Designing an antibody against a DUF6966 domain-containing protein

How does an antibody grip a loop with few side chains to hold? On this DUF6966 domain-containing protein, the site includes a glycine-rich loop that offers mostly backbone, along with helices bearing aromatic, aliphatic and charged groups. All structures and binding effects described here are inferred by computation, not observed.

Target sequence: MYENIRVQLTEMISLLEDEKSDWWVKHFKRALSAFDSNEFLNCANIIMAGSGGIGSLNDLVLGQSTNAKGEFCWKANADELNQKYKHLLGELYAFSKSVQKGS

Starting antibody variable domains: VH: QVQLVQSGAEVKKPGSSVKVSCKASGGTLNNYDVHWVRQAPGQGLEYLGYINMEFDVDNYNEKFKGRVTITADKSTSTAYMELSSLRSEDTAVYYCARDGPRFYGGSLAYWGQGTMVTVSS VL: DVVMTQSPLSLPVTLGQPASISCRSSQSLLGYQGITTLYWFQQRPGQSPRRLIYKFSNRTSGVPDRFSGSGSGTDFTLKISRVEAEDVGVYYCMQSLLNKHTFGQGTKLEIK

A model of the two together, with the target as the first chain:
Amino acid sequence: MYENIRVQLTEMISLLEDEKSDWWVKHFKRALSAFDSNEFLNCANIIMAGSGGIGSLNDLVLGQSTNAKGEFCWKANADELNQKYKHLLGELYAFSKSVQKGS
Amino acid sequence: QVQLVQSGAEVKKPGSSVKVSCKASGGTLNNYDVHWVRQAPGQGLEYLGYINMEFDVDNYNEKFKGRVTITADKSTSTAYMELSSLRSEDTAVYYCARDGPRFYGGSLAYWGQGTMVTVSS
Amino acid sequence: DVVMTQSPLSLPVTLGQPASISCRSSQSLLGYQGITTLYWFQQRPGQSPRRLIYKFSNRTSGVPDRFSGSGSGTDFTLKISRVEAEDVGVYYCMQSLLNKHTFGQGTKLEIK
């Protein structure tokens, strides 16, 4: 029924793993576990619990790196990473709000 | 520099509703949390809730259960706070505030000038 | 619900002298990614609040360096190294743990 959402959860987890965002990887793995147990309201509640505020999903910026000198820099594909992230997050929020409203 | 401009003072009767606007100039609200905070005369600050219009997310202080609605219009970069079933204790100055830049800019970085709402019988 | 308790509630200070305001939370303010979600605001008479400090110790752009924040766990302090006449007003701490916001009662700073 929500096959597209499962794909988006797994893509989000993979993106965040590649970006070493361990805090949020654990968060979305909990959401995916609830999804796979057909606990869609719990899944939605887990997703929405990460929204808003300092250090939240809304505050997260991907593509952080260091150069050969150990200095902070942005990855060449940072814009693409953040566009993918924003798209996935928006779709997962829309799903979650729809589930919360219908309950 | 972003500036938040709020709608003008209002006088309301108990049981009615008020809707306060908050518009950005010199910047945008569209990609940030926009918060609402109030302050009764001679009292401290009280948080009401927020909206993020980029992700269409909102949340409210539990104290105001069902009386507060926060909305936004991306095309005008304007946020709104509506408080219904007004009581005399809702008499306060209502502020909007926006988050700072993404990547740890934090909450409530920029504030509107405030809107006085007086509820009197 | 996180309760924020400020002390003192009234703080008379001589011009040029230091001032210190304490804020205590009812629980740890470590939020997403281990960020401490503690803020300080200044409200001058007749004005909107102004953010001074975020992440317990980071000054907002344009805030003079005589303002500093410190603390850990549940205990936080705002210090003003040399009070000036323009510092008169009410100071609020605030927490934003999990994007739920609670203010302290406020500390009124006056020049004596």

Numbering is sequential along each chain. Antibody residues are marked heavy or light; unmarked residues belong to the target.

1. Problem: Should light Tyr32Thr, in CDR-L1, be avoided? Solution: Yes, predicted binding drops. Tyrosine covers target Trp24, Gly50, Gly55 and Ser56 and hydrogen-bonds to the Ala49 backbone. Threonine instead meets Trp23 and the Gly55 backbone, contacts that light Gln33 loses. The smaller side chain probably cannot replace the ring's broad surface. The starting design remains the current lead.

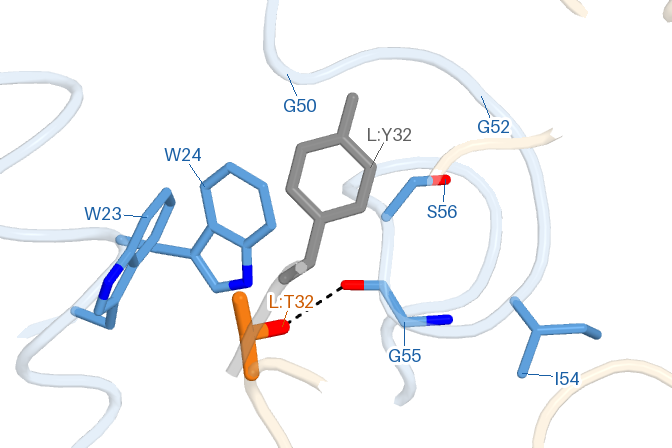
Light Tyr32Thr, with the old side chain gray, the new one orange, and target residues including Trp23, Trp24 and Gly55 blue. Dashes in these pictures mark polar contacts in a single prediction; some don't hold up in repeat predictions, and the text doesn't count them.

2. Problem: How do heavy Asp56Glu and light Ser96Asp alter the interaction? Solution: The modelled interaction is enhanced, and both enter the current lead. In CDR-H2, heavy 56 keeps its backbone hydrogen bond to Lys97 but loses the salt bridge. In CDR-L3, light 96 now grazes Gly53 as well as Ile54. These contacts do not explain the gain.

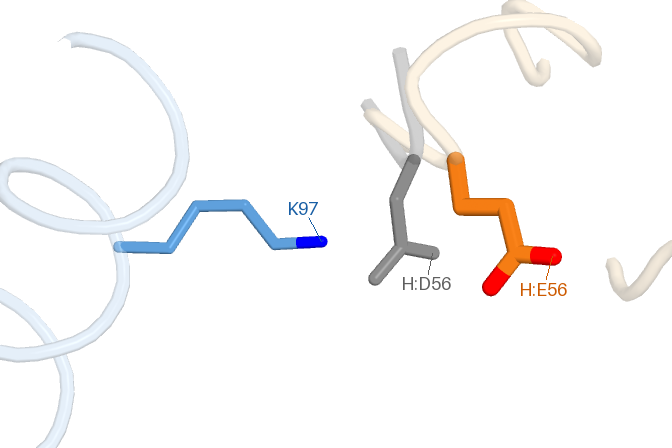
Heavy Asp56Glu beside target Lys97.

3. Problem: Do heavy Tyr104His and light Tyr32Trp compromise recognition? Solution: Yes, predicted recognition suffers greatly. In CDR-H3, heavy Tyr104 rests against Ile54 and Gly55 while its backbone bonds to Asp59; histidine holds no stable contact. The tryptophan still touches the target extensively, so histidine is the likelier culprit, though neither is tested alone.

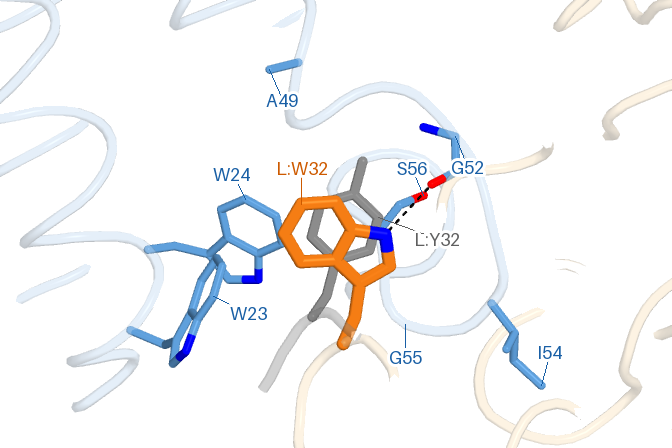
Light Tyr32Trp near target Trp23, Trp24 and Gly52.

4. Problem: What would you expect light Gln33Val and light Lys55Tyr to do to binding? Solution: They are predicted to weaken it severely. Glutamine touches Trp23 and bonds to the Gly55 backbone, while lysine leans on Ile54. Valine has no polar side chain to offer, but the mutant cannot be placed reliably, so the cause is uncertain.

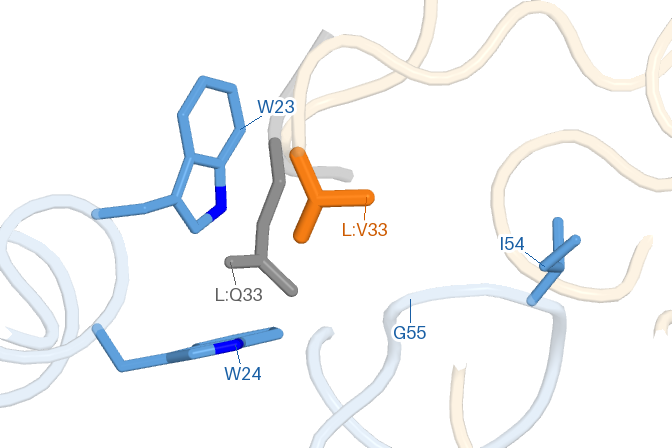
Light Gln33Val, overlaid on the earlier pose, near target Trp23 and Gly55.

5. Problem: In the model, do heavy Tyr104Glu and heavy Gly106Ser tighten or loosen the complex? Solution: They loosen the modelled complex sharply. Glutamate loses the tyrosine's contacts, and neighbouring heavy Phe103 loses its bonds to Asp59. Serine, like glycine, only brushes Ile54. A carboxylate plausibly suits neither hydrophobic Ile54 nor acidic Asp59.

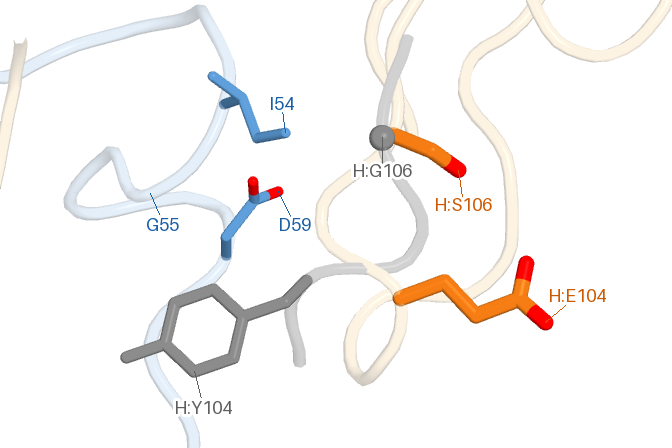
Heavy Tyr104Glu and Gly106Ser with target Ile54, Gly55 and Asp59.

6. Problem: Should heavy Glu56Trp with light Gln33Phe be avoided? Solution: Not necessarily; the pair is predicted to be about neutral, and the current lead stands. Phenylalanine trades a hydrogen bond for wider contact across Trp23, Trp24 and Gly55. Heavy 56 releases Lys97, which the heavy Asp58 backbone picks up, and heavy Glu54 loses its salt bridge to Lys86. Gains and losses may cancel.

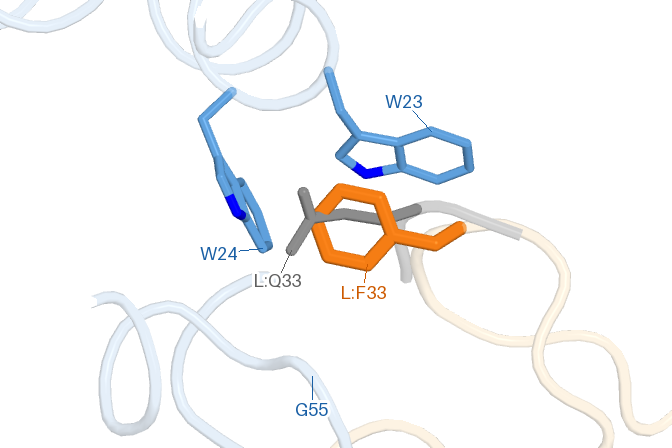
Light Gln33Phe beside target Trp23, Trp24 and Gly55.

7. Problem: How do heavy Phe55Asp and heavy Phe103Arg alter the interaction? Solution: The computed interaction is greatly diminished, with no dependable binding geometry. In the current lead, heavy Phe55 lies along helical Lys86, Leu89, Gly90 and Tyr93, and heavy Phe103 against Val61 and Gln64. Both rings give way to charges, which may be costly to bury.

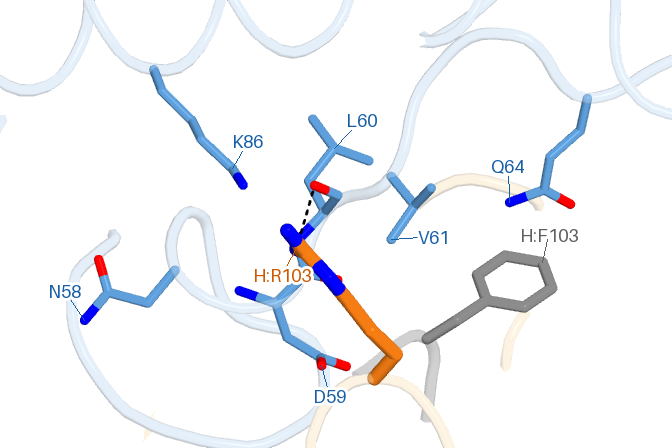
Heavy Phe103Arg near target Asp59, Val61 and Gln64.

8. Problem: Do light Tyr32Asp and light Asp96Ser compromise recognition? Solution: Yes, predicted recognition is badly compromised. The pair removes the ring spanning Trp24 and the glycine-rich loop, and reverses an earlier substitution beside Gly53 and Ile54. Losing the ring probably matters more, but the mutant's placement is too uncertain to show it.

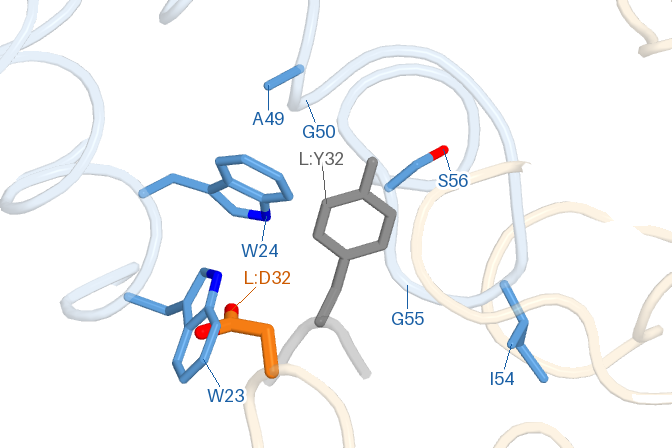
Light Tyr32Asp, overlaid on the earlier pose, near target Trp24, Ala49 and Gly55.

9. Problem: What would you expect from heavy Phe103Tyr with heavy Tyr104Ile? Solution: Weaker predicted binding. The new tyrosine hydrogen-bonds to Gln64 but gives up Asp59 and Val61. Isoleucine keeps no lasting hold on Ile54, Gly55 or Asp59, suggesting that hydrophobicity alone is insufficient at heavy 104.

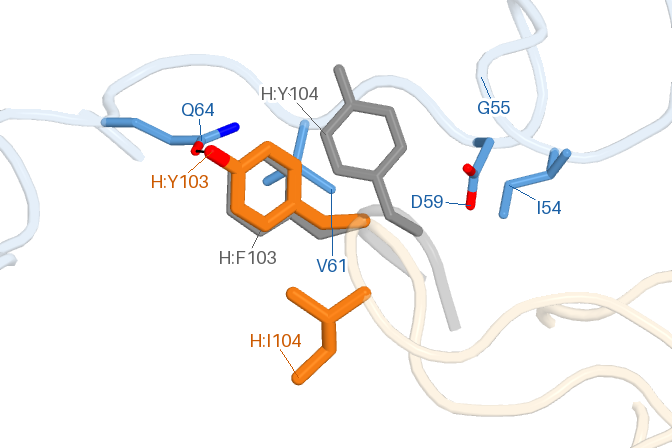
Heavy Phe103Tyr and Tyr104Ile with target Ile54, Asp59 and Gln64.

10. Problem: Do heavy Asp58Glu and heavy Phe103Gly tighten or loosen the complex? Solution: They tighten the modelled complex, and both join the current lead. Glutamate, one carbon longer, forms a salt bridge to Lys97 where aspartate has no persistent contact. Glycine sheds the ring's contacts with Val61 and Gln64 yet preserves the backbone bonds to Asp59. That ring appears dispensable, although the credit cannot be divided.

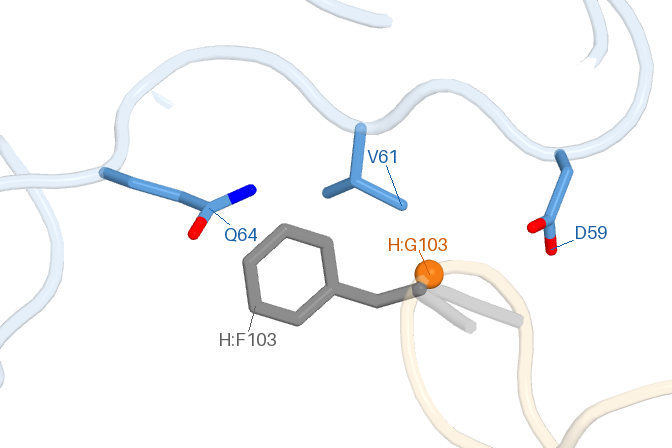
Heavy Phe103Gly beside target Asp59, Val61 and Gln64.

11. Problem: Should heavy Phe55Ala with light Tyr32Trp be avoided? Solution: Yes, predicted binding drops steeply, and no trustworthy arrangement emerges. Alanine probably leaves the patch around Leu89 and Tyr93 uncovered, while tryptophan may fit less well than tyrosine beside Trp23 and Trp24. Either could be responsible.

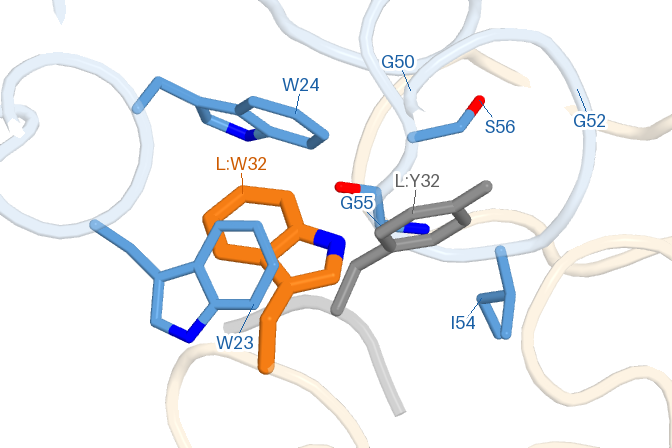
Light Tyr32Trp, overlaid on the earlier pose, near target Trp23, Trp24 and Gly55.

12. Problem: How does light Gly31Phe, in CDR-L1, alter the interaction? Solution: The predicted interaction is enhanced, making this the current lead. Glycine scarcely reaches Trp23, whereas phenylalanine nestles against Trp23, Trp24 and Gly55. Light Tyr32 leaves Ala49 and Gly50 and gains a hydrogen bond to Trp24. Covering the tryptophans with another ring likely drives the gain.

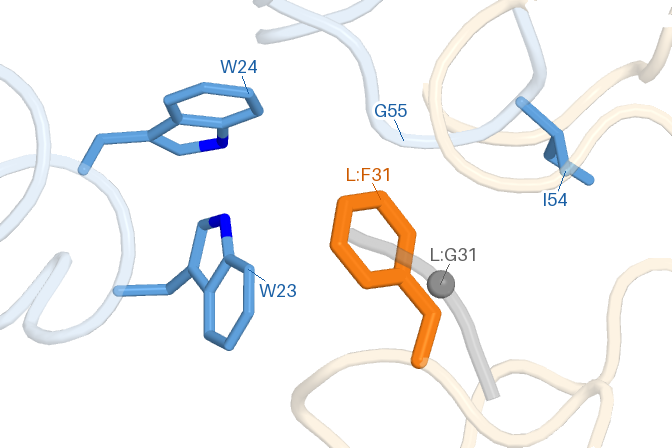
Light Gly31Phe, with the old binder overlaid on the new pose, near target Trp23, Trp24 and Gly55.

13. Problem: Does light Tyr32Asp alone compromise recognition? Solution: Yes, computed recognition is far poorer. Aspartate retains Trp23 but loses the close contact and hydrogen bonds with Trp24 and Gly55. The neighbouring light Phe31 apparently cannot stand in for tyrosine.

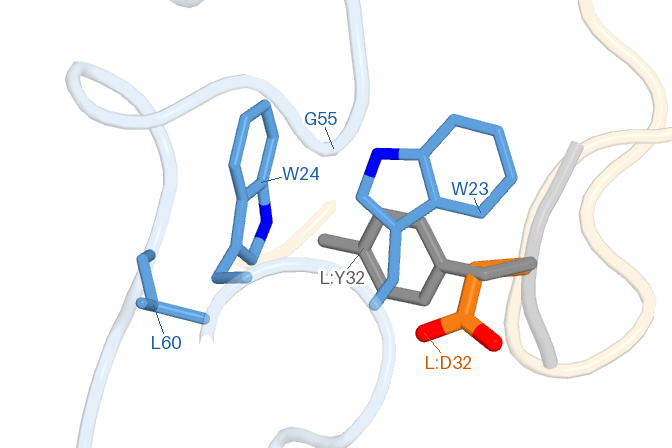
Light Tyr32Asp with target Trp23, Trp24 and Gly55.

14. Problem: What would you expect heavy Arg102Pro and light Phe31Gly to do to binding? Solution: They are expected to weaken it greatly. Arginine, despite the nearby positive Lys86, bonds to the Asn58 and Leu60 backbones and touches Val61. Proline cannot donate hydrogen bonds and merely skims Asp59 and Val61. Glycine removes the ring covering the tryptophans, so both substitutions plausibly contribute.

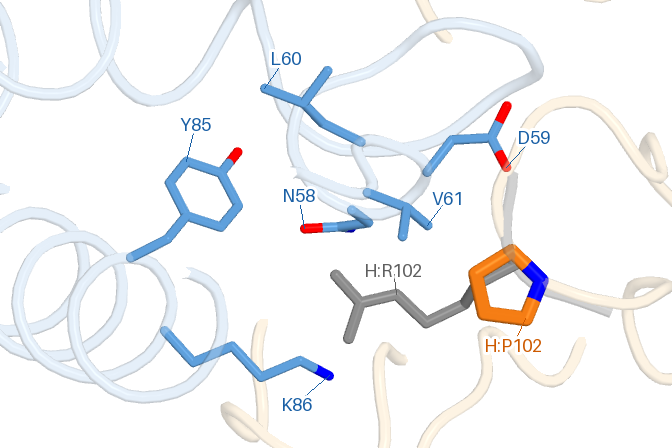
Heavy Arg102Pro near target Asn58, Leu60, Val61 and Lys86.

15. Problem: Do heavy Asp33Asn and light Leu98Val tighten or loosen the complex? Solution: Neither; modelled binding is about the same, and the current lead stays. In CDR-H1, asparagine keeps aspartate's hydrogen bond to Asn58 and adds one to the Gly52 backbone. Valine loses a faint touch on Trp23, and light Asp96 loses close contact with Gly53 and Ile54. The charge at heavy 33 seems optional.

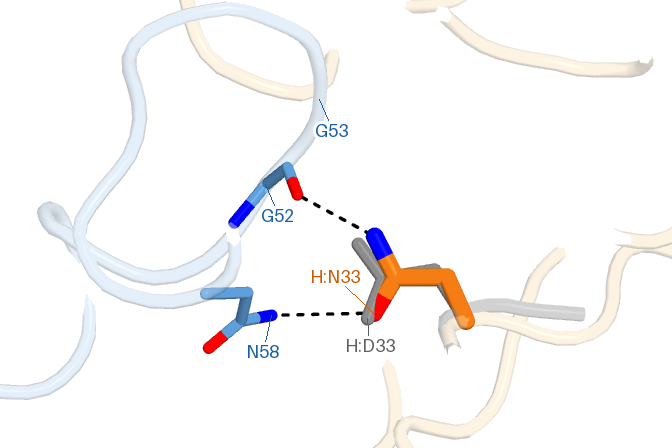
Heavy Asp33Asn beside target Gly52, Gly53 and Asn58.

16. Problem: Should heavy Asp33Gly be avoided? Solution: Yes, predicted binding drops. Glycine lets go of Asn58, and heavy Tyr50 loses its hydrogen bonds to Ser51. A short polar side chain here probably supports this network.

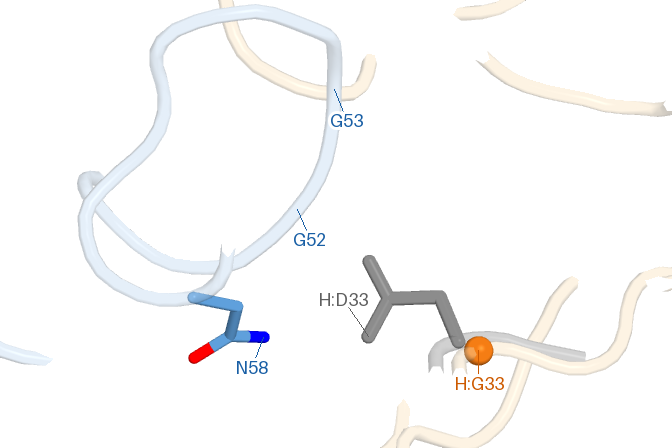
Heavy Asp33Gly with target Gly52, Gly53 and Asn58.

The best design is mutant 12, predicted to bind far better than the start. It carries heavy Asp56Glu, Asp58Glu and Phe103Gly, plus light Gly31Phe and Ser96Asp.

Final sequence: VH: QVQLVQSGAEVKKPGSSVKVSCKASGGTLNNYDVHWVRQAPGQGLEYLGYINMEFEVENYNEKFKGRVTITADKSTSTAYMELSSLRSEDTAVYYCARDGPRGYGGSLAYWGQGTMVTVSS VL: DVVMTQSPLSLPVTLGQPASISCRSSQSLLFYQGITTLYWFQQRPGQSPRRLIYKFSNRTSGVPDRFSGSGSGTDFTLKISRVEAEDVGVYYCMQDLLNKHTFGQGTKLEIK

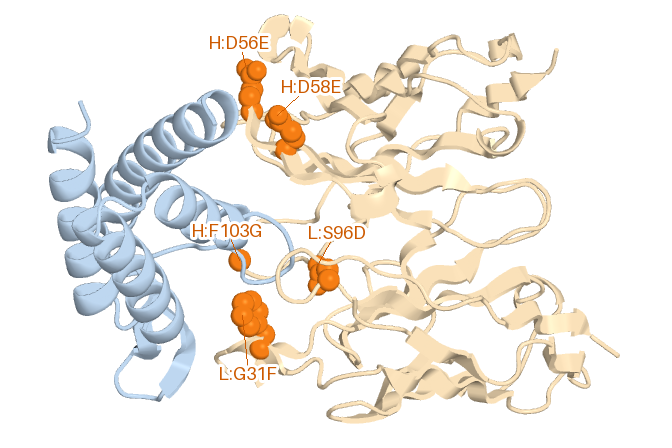
The final complex, with the target pale blue, the binder pale orange, and side chains that differ from the start as orange spheres.

What does this target want? The predictions favor phenylalanine at light 31 and tyrosine at light 32 against Trp23 and Trp24, and a short hydrogen-bonding side chain at heavy 33 facing Asn58. On the less direct evidence of paired substitutions, they favor heavy Tyr104 over Ile54 and Gly55, heavy Phe55 against Leu89 and Tyr93, and heavy Arg102 bonding to the loop backbone. Glutamates at heavy 54 and 58 complement Lys86 and Lys97, while glycine suffices at heavy 103, whose backbone holds Asp59. The predictions disfavor shrinking or charging the aromatic anchors at light 32, heavy 55 and heavy 104, and give no support to swapping those tyrosines for other rings.